Designing a minibinder against the transcriptional repressor YtrA

The target was the HTH-type transcriptional repressor YtrA from Bacillota.

Target sequence: MIVLDYSAKTPIFEQIKEQIIFLVQKGVFLPNVRLPSIRALAAQLGVNVNTVKHAYQVLEESDIIYSELGKGFFVAQNAADNKKVKGEALEVVRAAVSSALSMGVKKEELFNLIEALSENI

Starting binder sequence: QNLIDYIIKTVKKVMGSKNKKKALKLLYEIKRRLEEYARSNSSSEDKRNVRILILYISLQIAAFEEEIEEQ

Structure prediction before any mutation:
């Protein structure tokens, strides 16, 4: 199965989660769009149902998707501008920057790195 | 990049087709071609982008098949 990188250290459910978040943030999935059922997606991806269930649970806990009883799963209204996801990403950056500064990295070096990364988007 | 935007635009156009059986066939064909591209000698960045596109089309196919079965 080429959809997922089974050689990566990142768990399969987390890869599914991250790829769905990317598609939402790129504007591919609009708010309130219905996602397939857990079973249907698991069949299409060729993965265990519990793997997709776990990915959907984490996405729901992060307010990226929501469920409606008897109707399935849907993209949340503010999924593209999700404060919880952004907050988690910024905390990782904060920790890395703090560590780099402790190791002697200068502020100007960090600015140059950000500029270089932003050019690659 | 441009490949992601192009493929998403193409898939959305196919999803808008009035003939759902033909649309589903086209979606499976696009998925198959993406899987072949990912197996070829492609860069690691291309492989990441292709994996995202395959997930996207898998989500669309799964939703389409469910919609058909519900009718």
């Amino acid at each position: 199965m080429i959809v997922l990188d089974y050689s990566a250290k990142t768990p399969i459910f987390e890869q599914i989660k991250e790829q769905i978040i990317f598609l939402v943030q790129k504007g591919v999935f609009l708010p309130n769009v219905r996602l397939p059922s857990i079973r249907a997606l698991a069949a299409q991806l060729g993965v265990n149902v519990n793997t997709v269930k776990h990915a959907y649970q984490v996405l729901e806990e992060s307010d990226i998707i929501y469920s409606e009883l008897g109707k399935g799963f849907f993209v949340a209204q503010n999924a593209a501008d999700n404060k919880k996801v952004k907050g988690e990403a910024l905390e990782v950056v904060r920790a890395a920057v703090s560590s780099a500064l402790s190791m002697g990295v200068k502020k100007e070096e960090l600015f140059n790195l950000i500029e270089a990364l932003s050019e690659n988007i | 990049q441009n490949l992601i935007d192009y493929i998403i635009k193409t898939v959305k156009k196919v999803m808008g087709s009035k003939n759902k059986k033909k649309a589903l066939k086209l979606l499976y064909e696009i998925k198959r071609r993406l899987e072949e591209y990912a197996r070829s000698n492609s860069s690691s960045e291309d492989k990441r982008n292709v994996r995202i596109l395959i997930l996207y089309i898998s989500l669309q196919i799964a939703a389409f098949e469910e919609e058909i079965e519900e009718q």

All structures and binding outcomes described here came from computer predictions, and none was measured in the laboratory.

1. The first variant changed K to R at position 31, in helix 2 of the binder, where the lysine hydrogen bonded to the backbone of target Q44. Computed binding went up, and this variant replaced the starting design as the reference. R31 also bonded to Q44, and binder E65 gained a hydrogen bond to the same residue. Arginine's longer reach and additional donor groups probably suited a polar network around this glutamine.

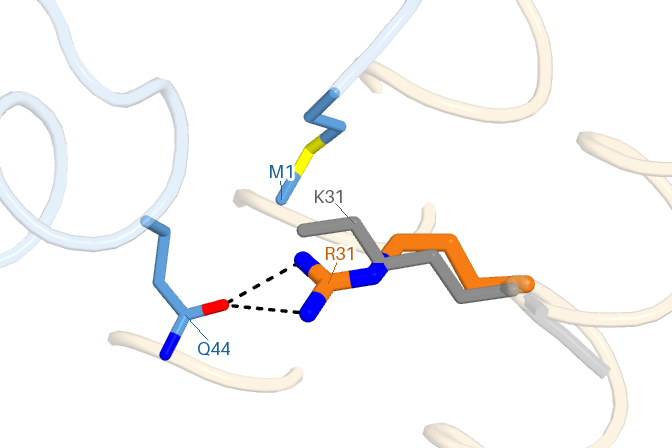
K to R at position 31, with the old side chain in gray, the new one in orange, and target M1 and Q44 in blue. The close-ups each come from a single predicted structure, whose polar contacts are dashed; the discussion ignores those that don't recur across predictions.

2. Two mutations came together in helix 3: R to F at position 48 and A to W at position 63. The arginine had grazed target F22, and the alanine target P36. Computed binding went down sharply, so the reference stayed. F48 found no stable partner, and W63 only brushed target R34 and P36. Both rings seemed to add bulk with little packing in return, although this pair alone could not show which mattered more.

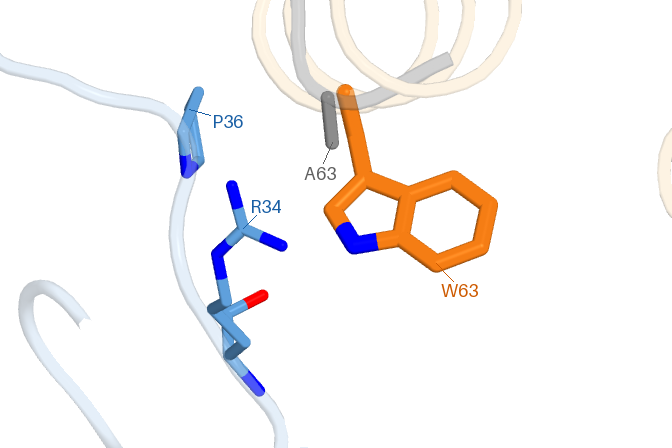
A to W at position 63, beside target R34 and P36.

3. Near the end of helix 3, E to A at position 70 replaced a glutamate that formed a salt bridge with target R34. Computed binding was essentially unchanged, and the mutation was not kept. A70 made no lasting contact with the target. The bridge apparently contributed little, as is common when water competes for both charges.

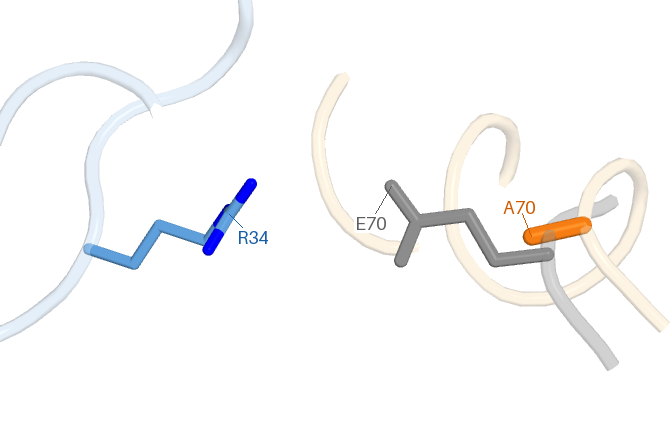
E to A at position 70, shown with target R34.

4. This variant combined S to N at position 58 with E to A at position 70. The serine, midway along helix 3, lay lightly against target L41, Q44 and L45, while the glutamate paired with target R34. Computed binding fell steeply. N58 hydrogen bonded to Q44 and pressed against Q44 and L45, but binder Y28, R31 and E65 all lost their bonds to Q44. Since the mutation at 70 had been neutral alone, the asparagine was the likely cause, perhaps because it crowded a space suited to serine.

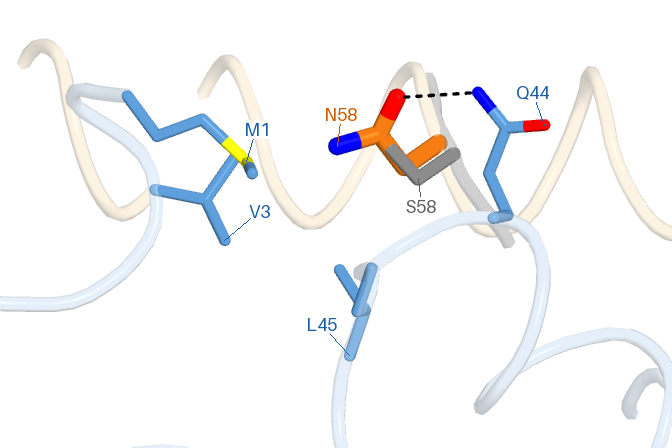
S to N at position 58, among target M1, V3, Q44 and L45.

5. Helix 2 received K to R at position 25 and E to Q at position 35. The lysine had no regular partner on the target, and the glutamate skimmed target M1 and I2. Computed binding went up, and both mutations entered the reference. The new residues contacted the target much as the old ones had, though binder I54 now rested against target M1. These contacts did not clearly explain the gain, and neither mutation could be credited alone.

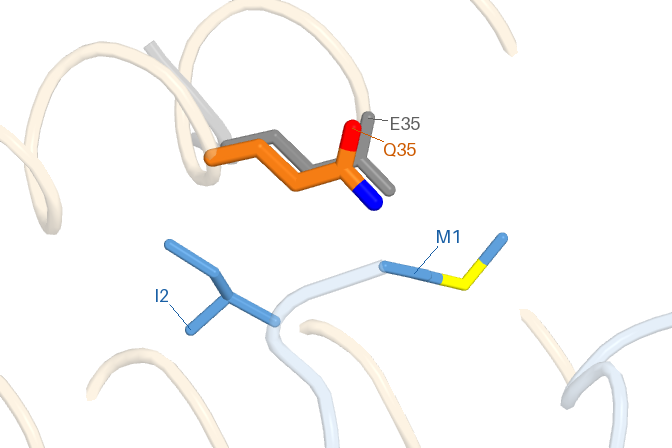
E to Q at position 35, near target M1 and I2.

6. In helix 3, S to D at position 58 was paired with I to L at position 61. The serine had made light contact with target M1, L41, Q44 and L45, and the isoleucine lay against Q44. The result was a large drop in computed binding. L61 still met Q44, and D58 bonded to it while also contacting L45, but binder Y28 and R31 lost their Q44 bonds. The resemblance to variant 4 suggested crowding at 58, possibly worsened by a charge near nonpolar groups, although the leucine's share was unknown.

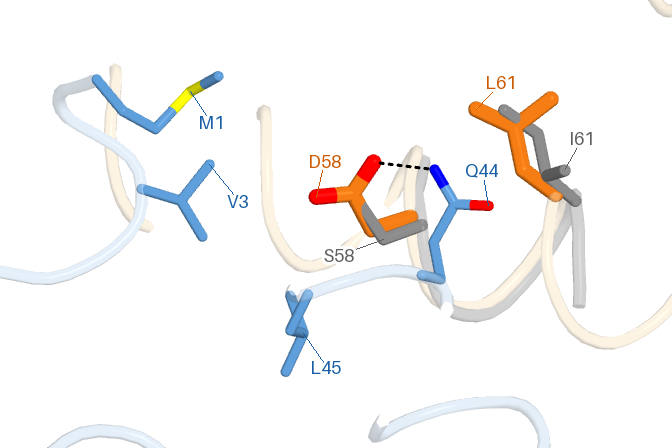
S to D at position 58 and I to L at position 61, with target M1, V3, Q44 and L45.

7. R to F at position 48 was next made alone, again replacing the arginine that grazed target F22. Computed binding went down. This time F48 did settle against F22, but binder I4 and D5 lost their contacts with target K26, and binder R51 lost its contact with target L4. The aromatic pairing may have come at the price of a poorer fit nearby.

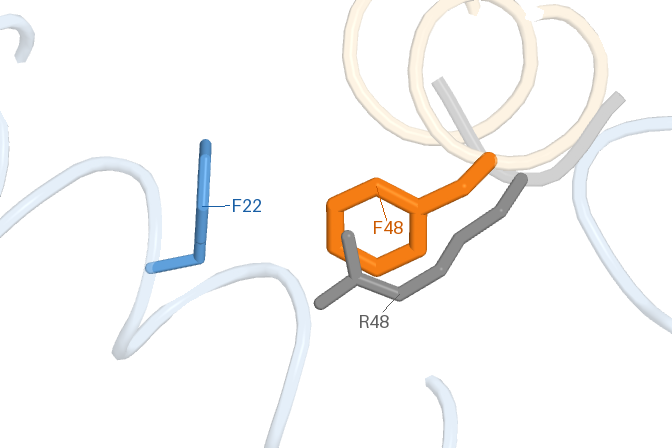
R to F at position 48, next to target F22.

8. I to V at position 52 shortened a helix 3 side chain that nestled against target Q19, F22 and L23. Computed binding held about level, and the reference kept its isoleucine. V52 reached the same residues, which suggested that this patch could accept either branched, nonpolar side chain.

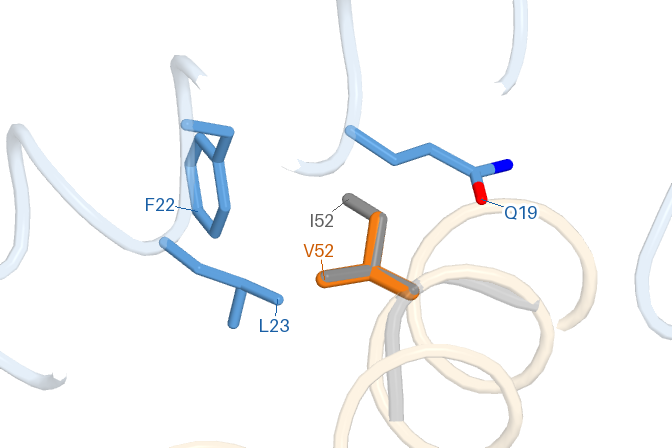
I to V at position 52, facing target Q19, F22 and L23.

9. L to Y at position 59 altered a helix 3 residue seated among target F29, P36 and L41. Computed binding dropped far below that of the reference. Y59 kept those partners and added target I20 and L35, yet binder I4 and D5 lost target K26, and binder R31 lost target M1. A rigid ring with a polar hydroxyl probably fitted this hydrophobic pocket poorly, disturbing contacts elsewhere.

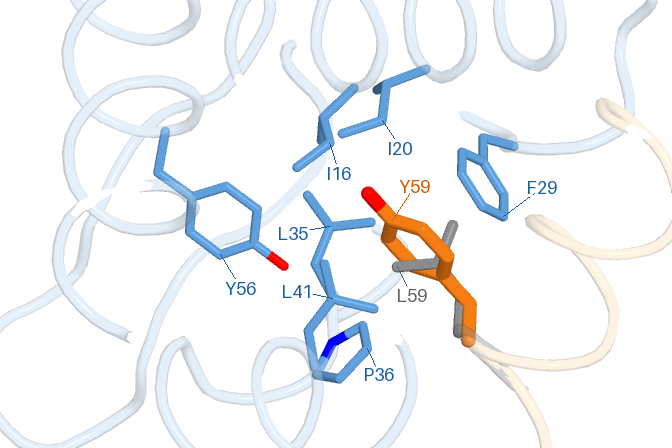
L to Y at position 59, with target I16, I20, F29, L35, P36, L41 and Y56.

10. This variant carried Q to W at position 1 and L to T at position 55. The glutamine, at the binder's N terminus, had faint contact with target I121, while the helix 3 leucine lay against target Q19 and L45. Computed binding went down by a wide margin. W1 leaned on target K26, which lost its contacts with binder I4 and D5. T55 hydrogen bonded to Q19 but no longer reached L45. Either the rearrangement at K26 or the loss of leucine's nonpolar surface could have been responsible.

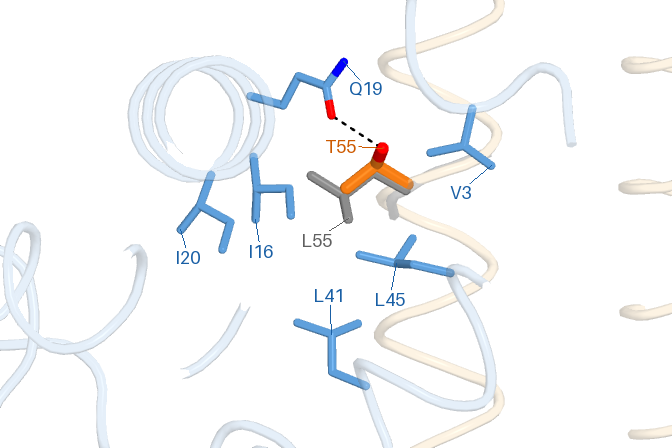
L to T at position 55, with target V3, I16, Q19, I20, L41 and L45.

11. S to D at position 58 returned, now with E to N at position 70. These replaced the serine beside target Q44 and L45 and the glutamate paired with target R34. Computed binding fell heavily. D58 again bonded to Q44 and contacted L45, N70 had no steady partner, and binder I4 and D5 lost target K26. Given the earlier tolerance of alanine at 70, the larger side chain at 58 was the more plausible cause.

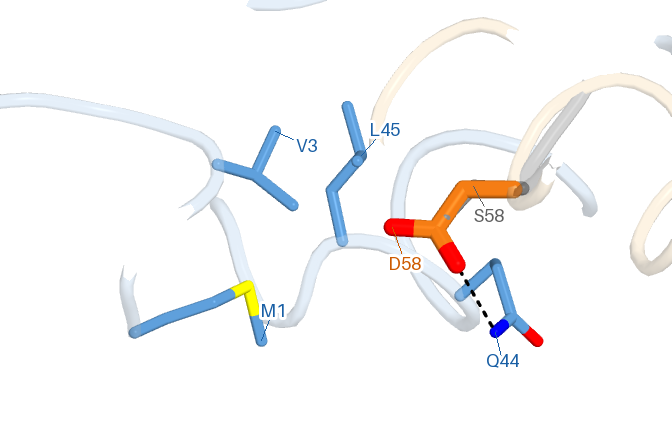
S to D at position 58, shown with target M1, V3, Q44 and L45.

12. I to Q at position 4, in helix 1, accompanied E to N at position 65, in helix 3. The isoleucine had rested on target F22 and K26, and the glutamate had hydrogen bonded to target Q44. A steep fall in computed binding followed. Q4 merely brushed F22, N65 only grazed Q44, and the salt bridge from binder D5 to K26 disappeared. Making position 4 polar and shortening position 65 could each have contributed.

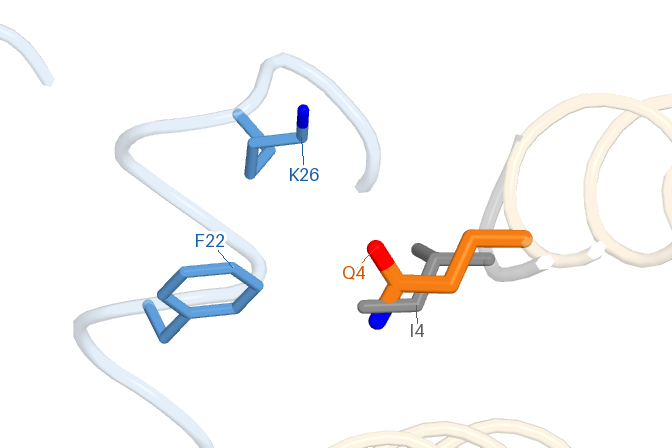
I to Q at position 4, beside target F22 and K26.

13. Helix 3 took I to E at position 54 and I to P at position 61. The first isoleucine had covered target M1 and V3, and the second had touched target Q44. Computed binding went down greatly. The binder could not be placed reliably on the target, so no new contacts could be assigned. On general grounds, proline may have disrupted the helix, and glutamate may have been ill suited to a nonpolar patch.

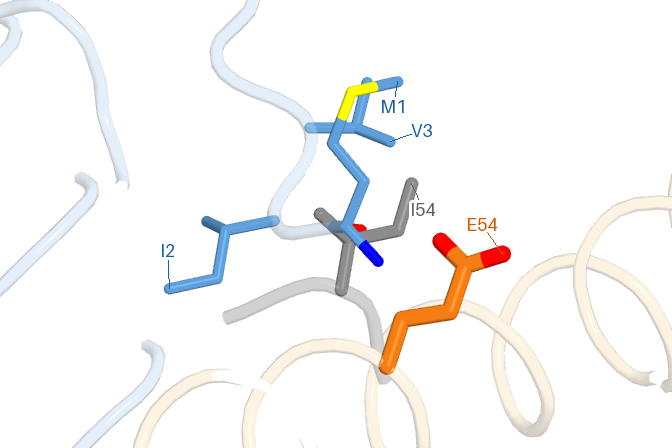
I to E at position 54, with target M1, I2 and V3.

14. Toward the end of helix 3, E to G at position 66 was joined by E to M at position 70. E66 had hydrogen bonded to both the backbone and side chain of target S37 and lain against target A40, while E70 paired with target R34. Computed binding declined sharply. Neither new residue held a contact with the target. Because the bridge at 70 had been dispensable, the lost S37 bonds and glycine's weak helix preference were the likelier explanation, though the glycine was not tested alone.

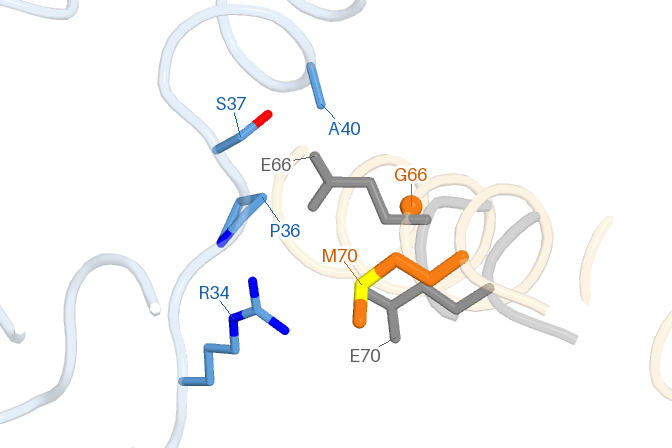
E to G at position 66 and E to M at position 70, near target R34, P36, S37 and A40.

15. L to M at position 59 replaced the leucine lodged among target F29, P36 and L41. Computed binding rose, and the variant became the reference. M59 retained those contacts and extended to target I20 and L35, while the salt bridge from binder E70 to target R34 was lost. Tyrosine had reached the same residues with the opposite outcome, so methionine's advantage probably lay in a slim, flexible, nonpolar chain that could follow the pocket's shape.

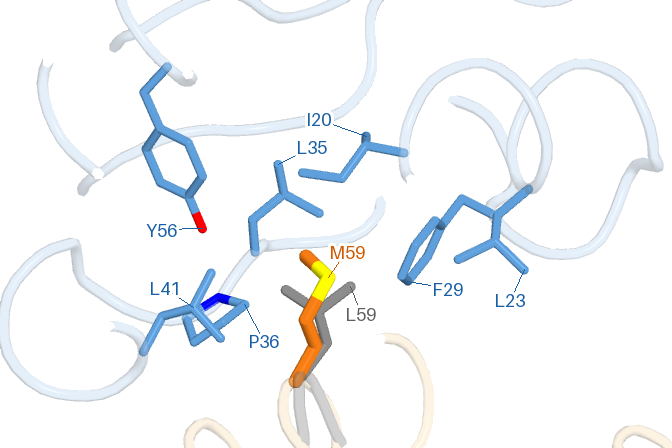
L to M at position 59, with target I20, L23, F29, L35, P36, L41 and Y56.

16. A to W at position 63 was made alone, at the helix 3 alanine that lightly touched target P36. Computed binding went down, and the alanine stayed. W63 made only glancing contacts with target R34, L35 and P36, suggesting that this loop offered no pocket in which to bury a large ring.

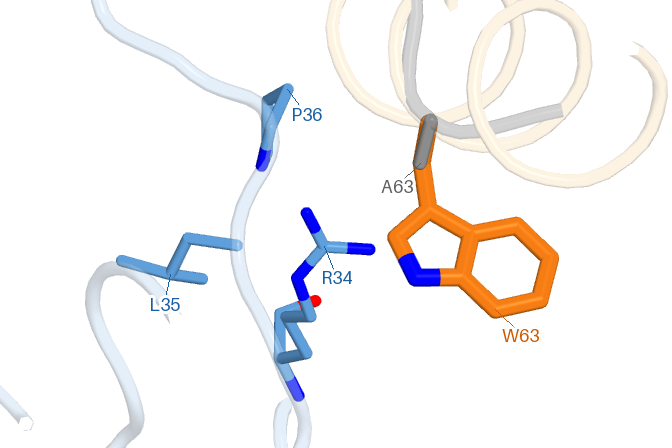
A to W at position 63, alongside target R34, L35 and P36.

The best design overall was variant 15, whose computed binding was far above that of the start and whose interface was predicted with confidence. It carried K to R at positions 25 and 31, E to Q at position 35, and L to M at position 59.

Final binder sequence: QNLIDYIIKTVKKVMGSKNKKKALRLLYEIRRRLQEYARSNSSSEDKRNVRILILYISMQIAAFEEEIEEQ

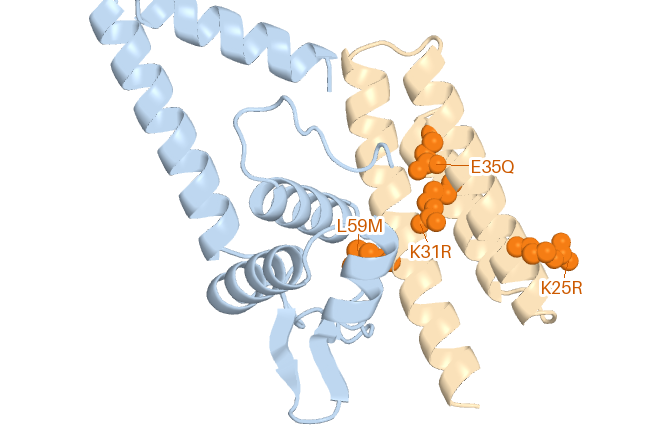
The final complex, with the target in pale blue, the binder in pale orange, and side chains that differ from the start as orange spheres.

Against YtrA, the predictions favored a largely nonpolar face on binder helix 3. Along it, I52 met target Q19, F22 and L23, with valine serving about as well; I54 met target M1 and V3; L55 met target Q19 and L45; and binder Y56 met target L23, V28 and F29. Flexible methionine at 59 suited the pocket between target I20, F29, L35, P36 and L41 better than leucine or tyrosine did.

Around that face, the predictions favored hydrogen bonds from binder Y28, R31 and E65 to target Q44, with a small serine at binder position 58. They also favored keeping binder E66 bonded to target S37, and the binder's nonpolar I4 and acidic D5 against target K26, whereas the salt bridge at 70 appeared optional. They disfavored asparagine or aspartate at 58 and the aromatic rings tried at 48, 59 and 63. On the less certain evidence of paired mutations, they also argued against polar replacements at 4, 54 and 55, and against proline or glycine within helix 3.